The target is a cyclic nucleotide-binding domain-containing protein from an Actinomycetota bacterium.

Target sequence: MTTQIGLFRNARHVRDLAPGEVLFTVGDHGDAMFSVLEGSISLLDGDRLVEAVGPGGIIGELVLVEPGPRSLHAVATAPTRVAVVGEQEFHFLVQEHPSFALSVMKVMAERLRRNDATARGATPPASA

Starting minibinder: EDELYAKFEALTQKLIEKLNIDDESIFFDEDEDGNTVMYALFYTKTGDTFSATLRQKKDGKIYEASSKKIIQ

This is the structural model for those sequences.
């Protein structure tokens, strides 16, 4: 089960994307993360699908934790709406809502474990 | 959620007008005790940022409200 964050479902700063529209690409300067409200965003490393992110999922959190360029491509695969969460909002929520920070950490841990499993090749996760 | 947002606006409308707010970011969730919580940032036209947090028990009673200027 992928960690879901419902904090943003009533967010006022949103962006709508058509299918195929790019949210960001590798190398872009980023200062925001996004939460999927409706639809789906695919995270891609080159042509490889890393993760499909649906409602309640977050995208692009890494640049708020460790500043740097975007490391993946993020592309809408359906009509999609995302909440836009900037640096000030992120820091405010980390300070005032510690459970949000833990949820972000859990998402990052899930993504790290997925990446480690992929790097080891075809070893099935069920052996965990 | 819509009801809590309406109560938040009612409680803070005078402050929003006095502070000449340009933009806002508003978030809702539950805290560790199951209370509904609203987290808000308000951005003024002069570049100041203010925060507000409103906590509401399941019975609808507001039991905590705070606001402060964010110091950078």
């Amino acid at each position: 089960m992928t960690t879901q964050i419902g904090l943003f479902r009533n967010a006022r700063h949103v962006r709508d994307l058509a299918p195929g529209e790019v949210l960001f690409t590798v190398g872009d300067h980023g200062d925001a993360m996004f939460s999927v409200l409706e639809g789906s965003i695919s995270l891609l490393d080159g042509d490889r699908l890393v993760e499909a992110v649906g409602p309640g999922g977050i995208i692009g959190e890494l640049v708020l934790v460790e500043p740097g360029p975007r490391s993946l491509h993020a592309v809408a695969t359906a009509p999609t709406r995302v909440a836009v969460v900037g640096e000030q909002e992120f820091h405010f929520l980390v300070q005032e809502h510690p459970s949000f920070a833990l949820s972000v950490m859990k998402v990052m841990a899930e993504r790290l474990r997925r990446n480690d499993a992929t790097a080891r090749g075809a070893t099935p996760p069920a052996s965990a | 959620e819509d009801e809590l947002y309406a109560k938040f606006e009612a409680l803070t409308q005078k402050l929003i007008e006095k502070l000449n707010i340009d933009d806002e970011s508003i978030f809702f969730d539950e805290d560790e005790d199951g209370n509904t919580v609203m987290y808000a940032l308000f951005y003024t036209k002069t570049g100041d940022t203010f925060s507000a947090t409103l906590r509401q028990k399941k019975d609808g009673k507001i039991y905590e409200a705070s606001s402060k200027k964010i110091i950078q």

All structures here were computed rather than measured, and every statement about binding is a prediction drawn from the modelled interface.

The first trial was Y39E, on the binder's second strand. The tyrosine had packed against the target's L7, F92, L93, E96 and H97, and hydrogen-bonded to H97. The prediction was a regression from the starting design. No reliable pose emerged, but glutamate probably suited the site poorly, bringing a negative charge to a largely hydrophobic patch beside the target's E96.

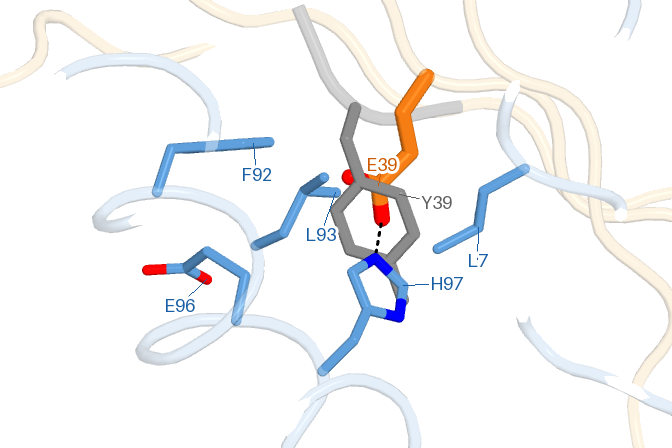
Y39E beside target L7, F92, L93, E96 and H97, with the old side chain gray, the new one orange and the target's residues blue. Each close-up shows one of several predicted models, with close polar atoms joined by dashes; a bond that most other predictions lack is treated as absent in the text.

Trial 2 made L41I on the same strand, where leucine lay against E89 and F92 of a target helix. Predicted binding went down, and the complex could not be modelled with confidence. Since isoleucine is just as large and hydrophobic but branches nearer the backbone, shape was the likely problem.

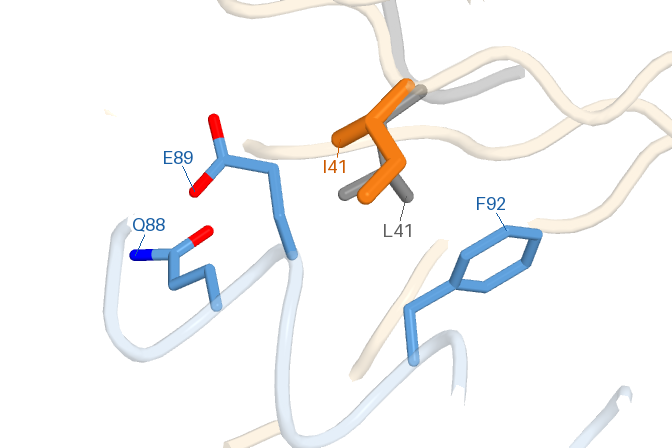
L41I with target Q88, E89 and F92.

Trial 3, Y39D, again replaced the tyrosine that spanned the target's L7, F92, L93, E96 and H97. Binding was expected to be weaker. There was no trustworthy pose to inspect, though aspartate carries glutamate's charge with even less carbon to cover that patch.

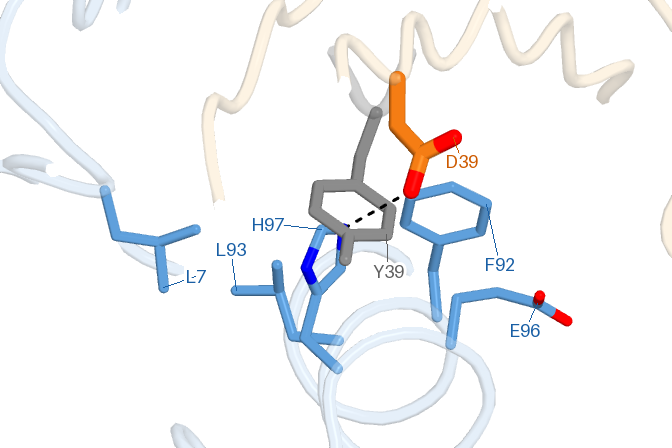
Y39D with target L7, F92, L93, E96 and H97.

Trial 4, Y39K, put a positive charge in place of the same ring and its hydrogen bond to the target's H97. Modelled binding fell, again without a dependable pose. Lysine might have paired with the target's E96, so the result suggested that the patch disfavored charge of either sign.

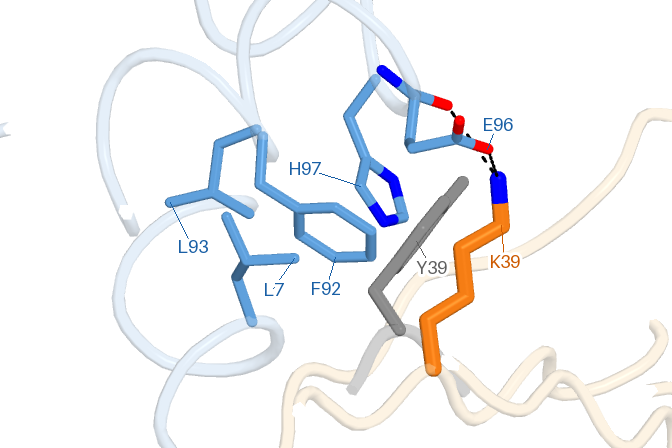
Y39K with target L7, F92, L93, E96 and H97.

In trial 5, S51L enlarged a serine on the binder's third strand that rested against the target's F92. The predicted affinity trailed that of the running best, still the starting design. The binder could not be placed convincingly. Leucine ordinarily packs well on phenylalanine, so there may simply have been too little room.

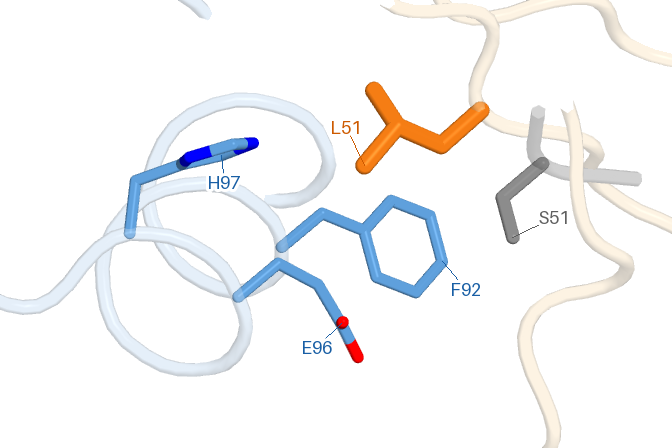
S51L with target F92, E96 and H97.

Trial 6 was S25N, on the binder's first strand, where serine touched and hydrogen-bonded to the target's E89. This binder was predicted to bind far better, and it became the running best. Asparagine kept the bond to E89 and also reached the target's H13 and the backbone of R12. Binder I26 settled against R12, although some packing by E24, F28 and Y39 was lost. The longer side chain, an amide able to both donate and accept hydrogen bonds, probably helped by bridging polar groups that serine could not span.

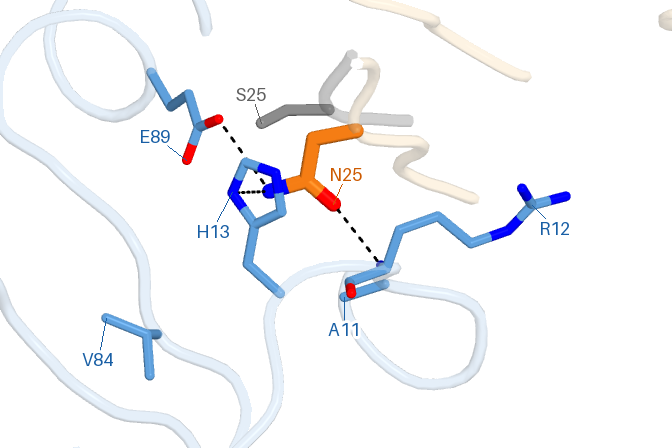
S25N with target A11, R12, H13, V84 and E89.

Trial 7 added L41W to that design, replacing the leucine on the target's E89 and F92. It came out as a predicted step back from the running best. Tryptophan kept both contacts and reached the target's Q88, but binder N25 lost its hydrogen bond to H13, and Y39 its bond to the E96 backbone. Despite some new packing elsewhere, the bulky ring seemed to shift the fit. As with isoleucine, hydrophobicity alone was apparently not enough.

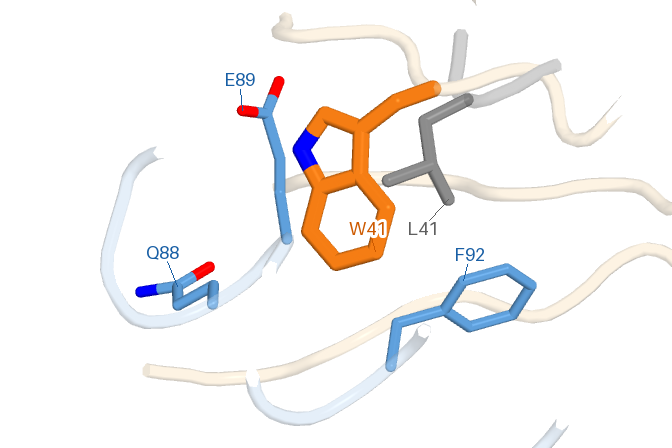
L41W with target Q88, E89 and F92.

Trial 8 made F28E on the first strand. The phenylalanine lay against the target's R9, while its backbone hydrogen-bonded to that of L7. Predicted binding was up, and the mutation was carried forward. Glutamate preserved the backbone pairing and added a hydrogen bond to the target's N10, while binder I26 came to pack on N10 and Y43 on H13. An acidic side chain plausibly suited this polar, arginine-bearing loop better than an aromatic ring.

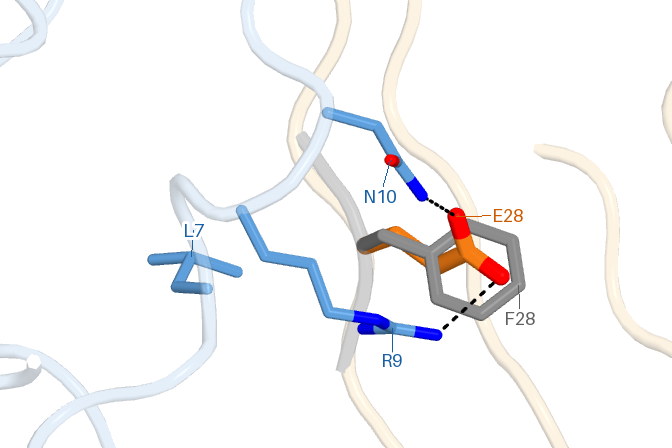
F28E with target L7, R9 and N10.

In trial 9, D23N removed the charge from a first-strand aspartate that touched and hydrogen-bonded to the target's H13. Binding was expected to be neither stronger nor weaker, and aspartate stayed. Asparagine lost the packing but kept the hydrogen bond, suggesting that the charge mattered little here.

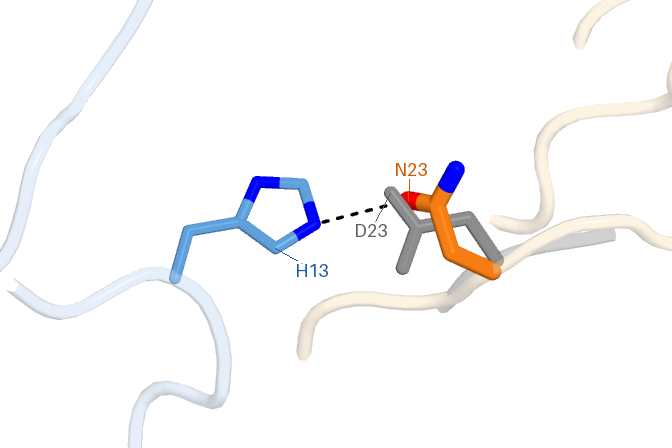
D23N with target H13.

Trial 10 was K68R, on the binder's fourth strand, where lysine formed a salt bridge with the target's E96. Modelled binding stayed put, so the mutation was not kept. Arginine made the same salt bridge, and its broader charged group found no further partner.

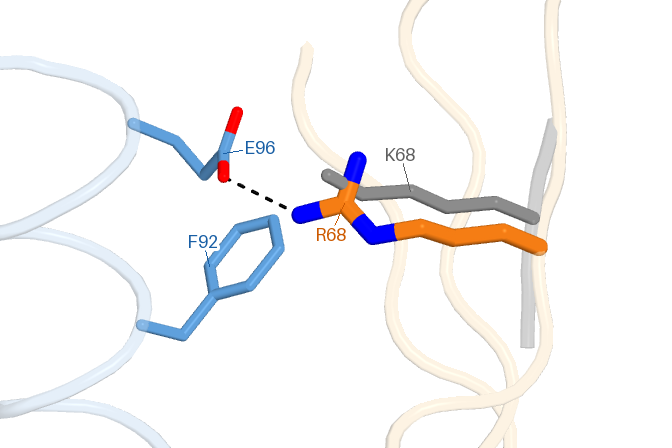
K68R with target F92 and E96.

Trial 11, Y5M, changed a tyrosine in the binder's helix that hydrogen-bonded to the target's N10. The computed affinity roughly equalled that of the running best, which was retained. Methionine packed on N10 instead, with minor rearrangements nearby, so that hydrogen bond appeared dispensable.

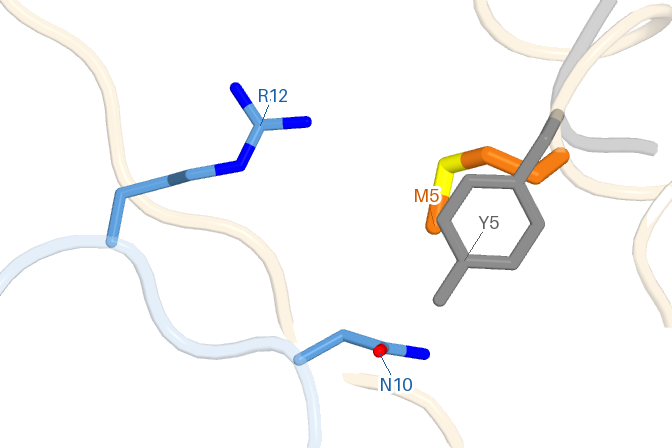
Y5M with target N10 and R12.

Trial 12 made N25T, replacing the asparagine that hydrogen-bonded to the target's H13, E89 and R12 backbone. The binder was predicted to bind worse. Threonine held on to the R12 backbone and packed on E89, but its hydrogen bonds to H13 and E89 were gone. Binder E24 also lost a backbone bond to H13, and Y43 its packing on H13 and E89. Like serine, threonine was probably too short to secure H13.

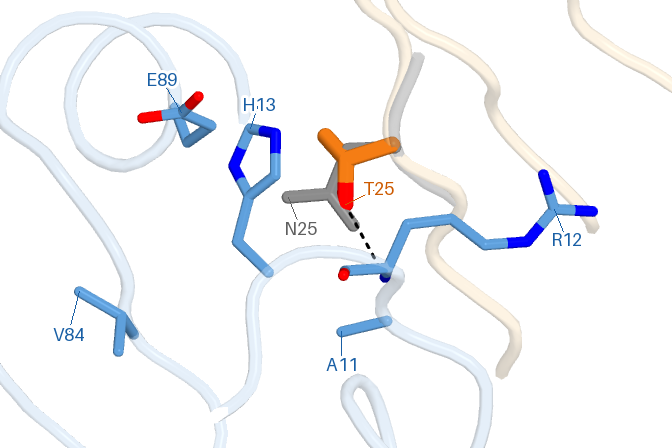
N25T with target A11, R12, H13, V84 and E89.

In trial 13, T12K altered a residue in the binder's helix that made no consistent contact with the target. The prediction was an improvement on the running best, and the lysine was kept. It made no lasting contact either, and binder N25 actually lost its hydrogen bond to the target's E89, while I26 and Y43 lost some packing. The contacts did not explain the gain. Lysine does favor helices more than threonine, so an effect on the binder's own fold was possible.

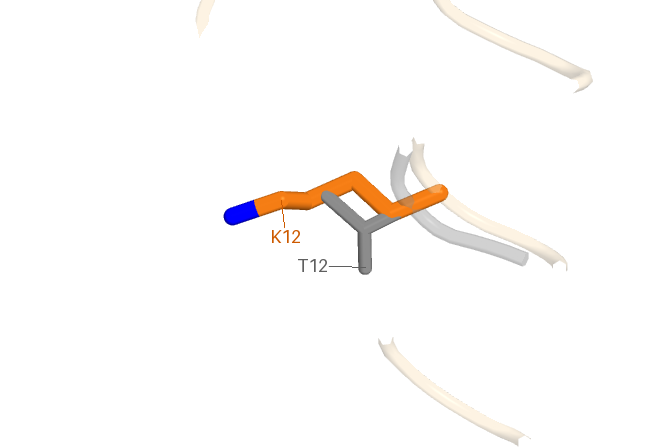
T12K, with no target residue near enough to be drawn.

Trial 14 was Y39M. By now the tyrosine packed on the target's F92, E96 and H97, and hydrogen-bonded to H97 and the E96 backbone. Predicted binding rose, making this the running best. Methionine gave up those hydrogen bonds but kept the packing and extended it to L93. Around it, binder V37 met H97, and T53 and R55 hydrogen-bonded to E96, though I70 left F92 and Y5 lost its bond to N10. Taken with the charged replacements, made on an earlier design, this suggested that the site mainly needed uncharged, hydrophobic bulk, and that a flexible chain let its neighbors close in.

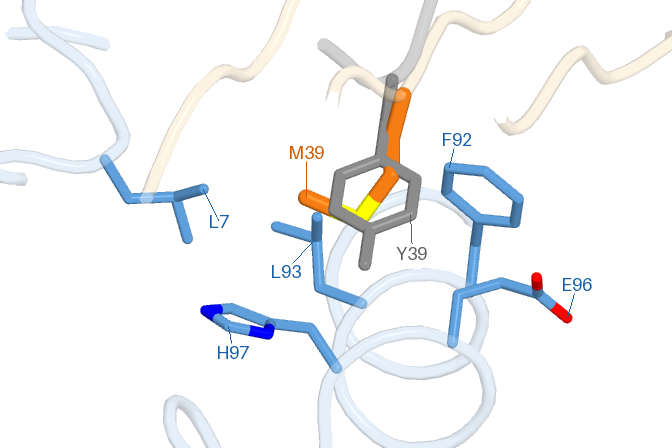
Y39M with target L7, F92, L93, E96 and H97.

Trial 15, S51H, returned to the serine lying against the target's F92. Binding was expected to be far weaker. Histidine still touched F92, but binder V37 came away from H97, and E28 lost a backbone hydrogen bond to R9. Even relief of a close approach between binder E64 and target E96, both acidic, did not compensate. With leucine also disfavored, the simplest reading was that a larger side chain here wedged the surfaces apart.

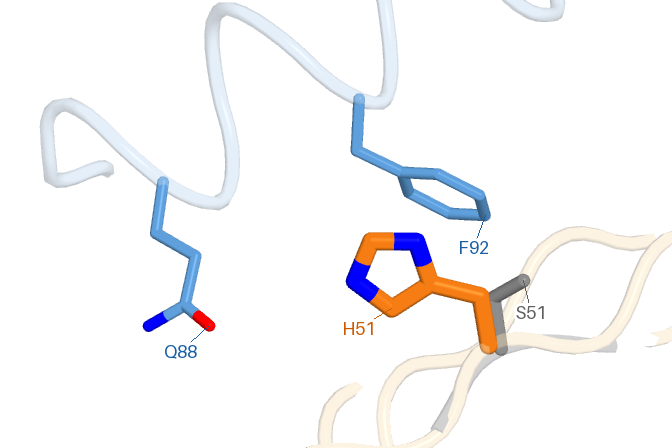
S51H with target Q88 and F92.

Trial 16 made F27I on the first strand, where the ring nestled among the target's L7, F8, E89 and L93. Modelled binding dropped sharply, and no credible pose was found. The phenylalanine had linked the target's N-terminal loop to its helix, and the smaller, branched isoleucine probably could not fill the space between them.

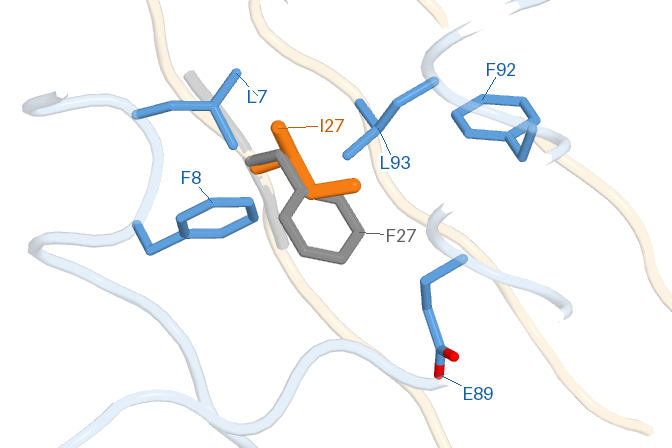
F27I with target L7, F8, E89, F92 and L93.

In trial 17, E30Q neutralized a first-strand glutamate that only grazed the target's H97. The predicted affinity about matched that of the running best, and glutamate was retained. Glutamine was just as peripheral. Binder E28 lost a backbone hydrogen bond and a salt bridge that it had by then formed with the target's R9, apparently at little cost.

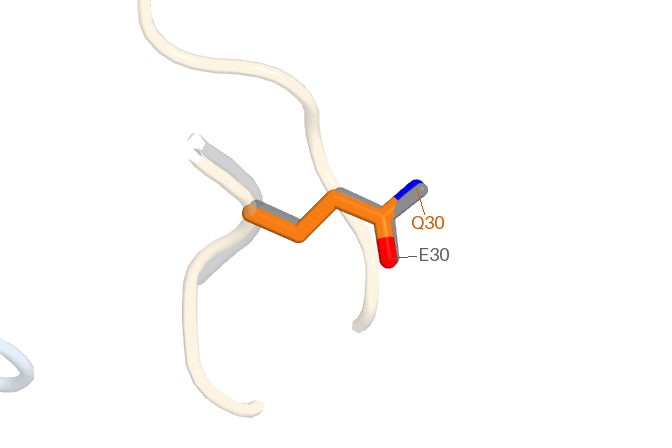
E30Q, with no target residue in range to be drawn.

Trial 18, K68Y, replaced the lysine paired with the target's E96. The binder was predicted to bind about equally well, so lysine stayed. Tyrosine hydrogen-bonded to the target's Q95 and E96, and binder I70 gained packing on Q88. These contacts seemed a fair exchange for the salt bridge, implying that the position did not require a charge.

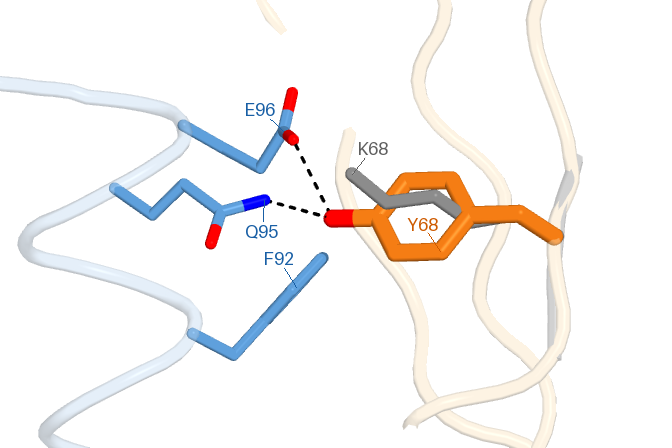
K68Y with target F92, Q95 and E96.

The best design overall was that of trial 14, T12K+S25N+F28E+Y39M. It was predicted to bind far better than the starting design, with a confidently modelled interface.

Final minibinder: EDELYAKFEALKQKLIEKLNIDDENIFEDEDEDGNTVMMALFYTKTGDTFSATLRQKKDGKIYEASSKKIIQ

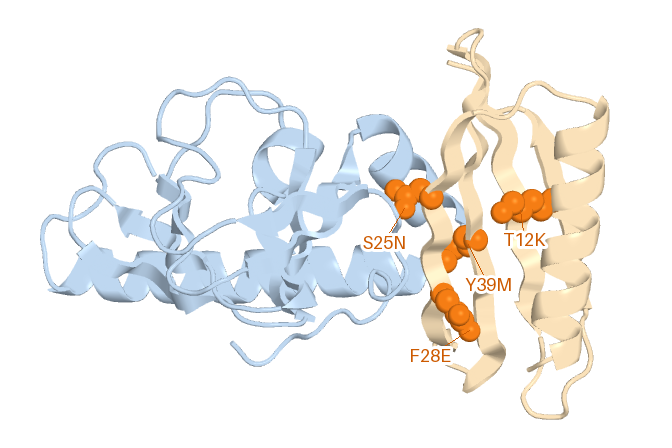
The whole final complex, with the target pale blue, the binder pale orange and the side chains that differ from the start as orange spheres.

For this target, the predictions favor a binder sheet that covers the hydrophobic patch of target L7, F8, F92 and L93, with its first strand running along the target's residues 7 to 13. On the patch, they favor the binder's phenylalanine at 27, leucine at 41, methionine over tyrosine at 39, and a small residue such as serine at 51. Along the polar edge, they favor asparagine at binder position 25, reaching the target's H13 and R12 backbone, and glutamate at 28, beside R9 and N10 with its backbone paired to L7. Lysine at binder position 12 was also preferred, for no clear reason.

Binder positions 5, 23, 30 and 68 tolerated the replacements tried, with position 68 engaging the target's E96 through either a salt bridge or a hydrogen bond. The changes to avoid in the binder, on these predictions, are charge at 39, a short hydroxyl side chain at 25, isoleucine or tryptophan at 41 and, most strongly, isoleucine at 27 or added bulk at 51.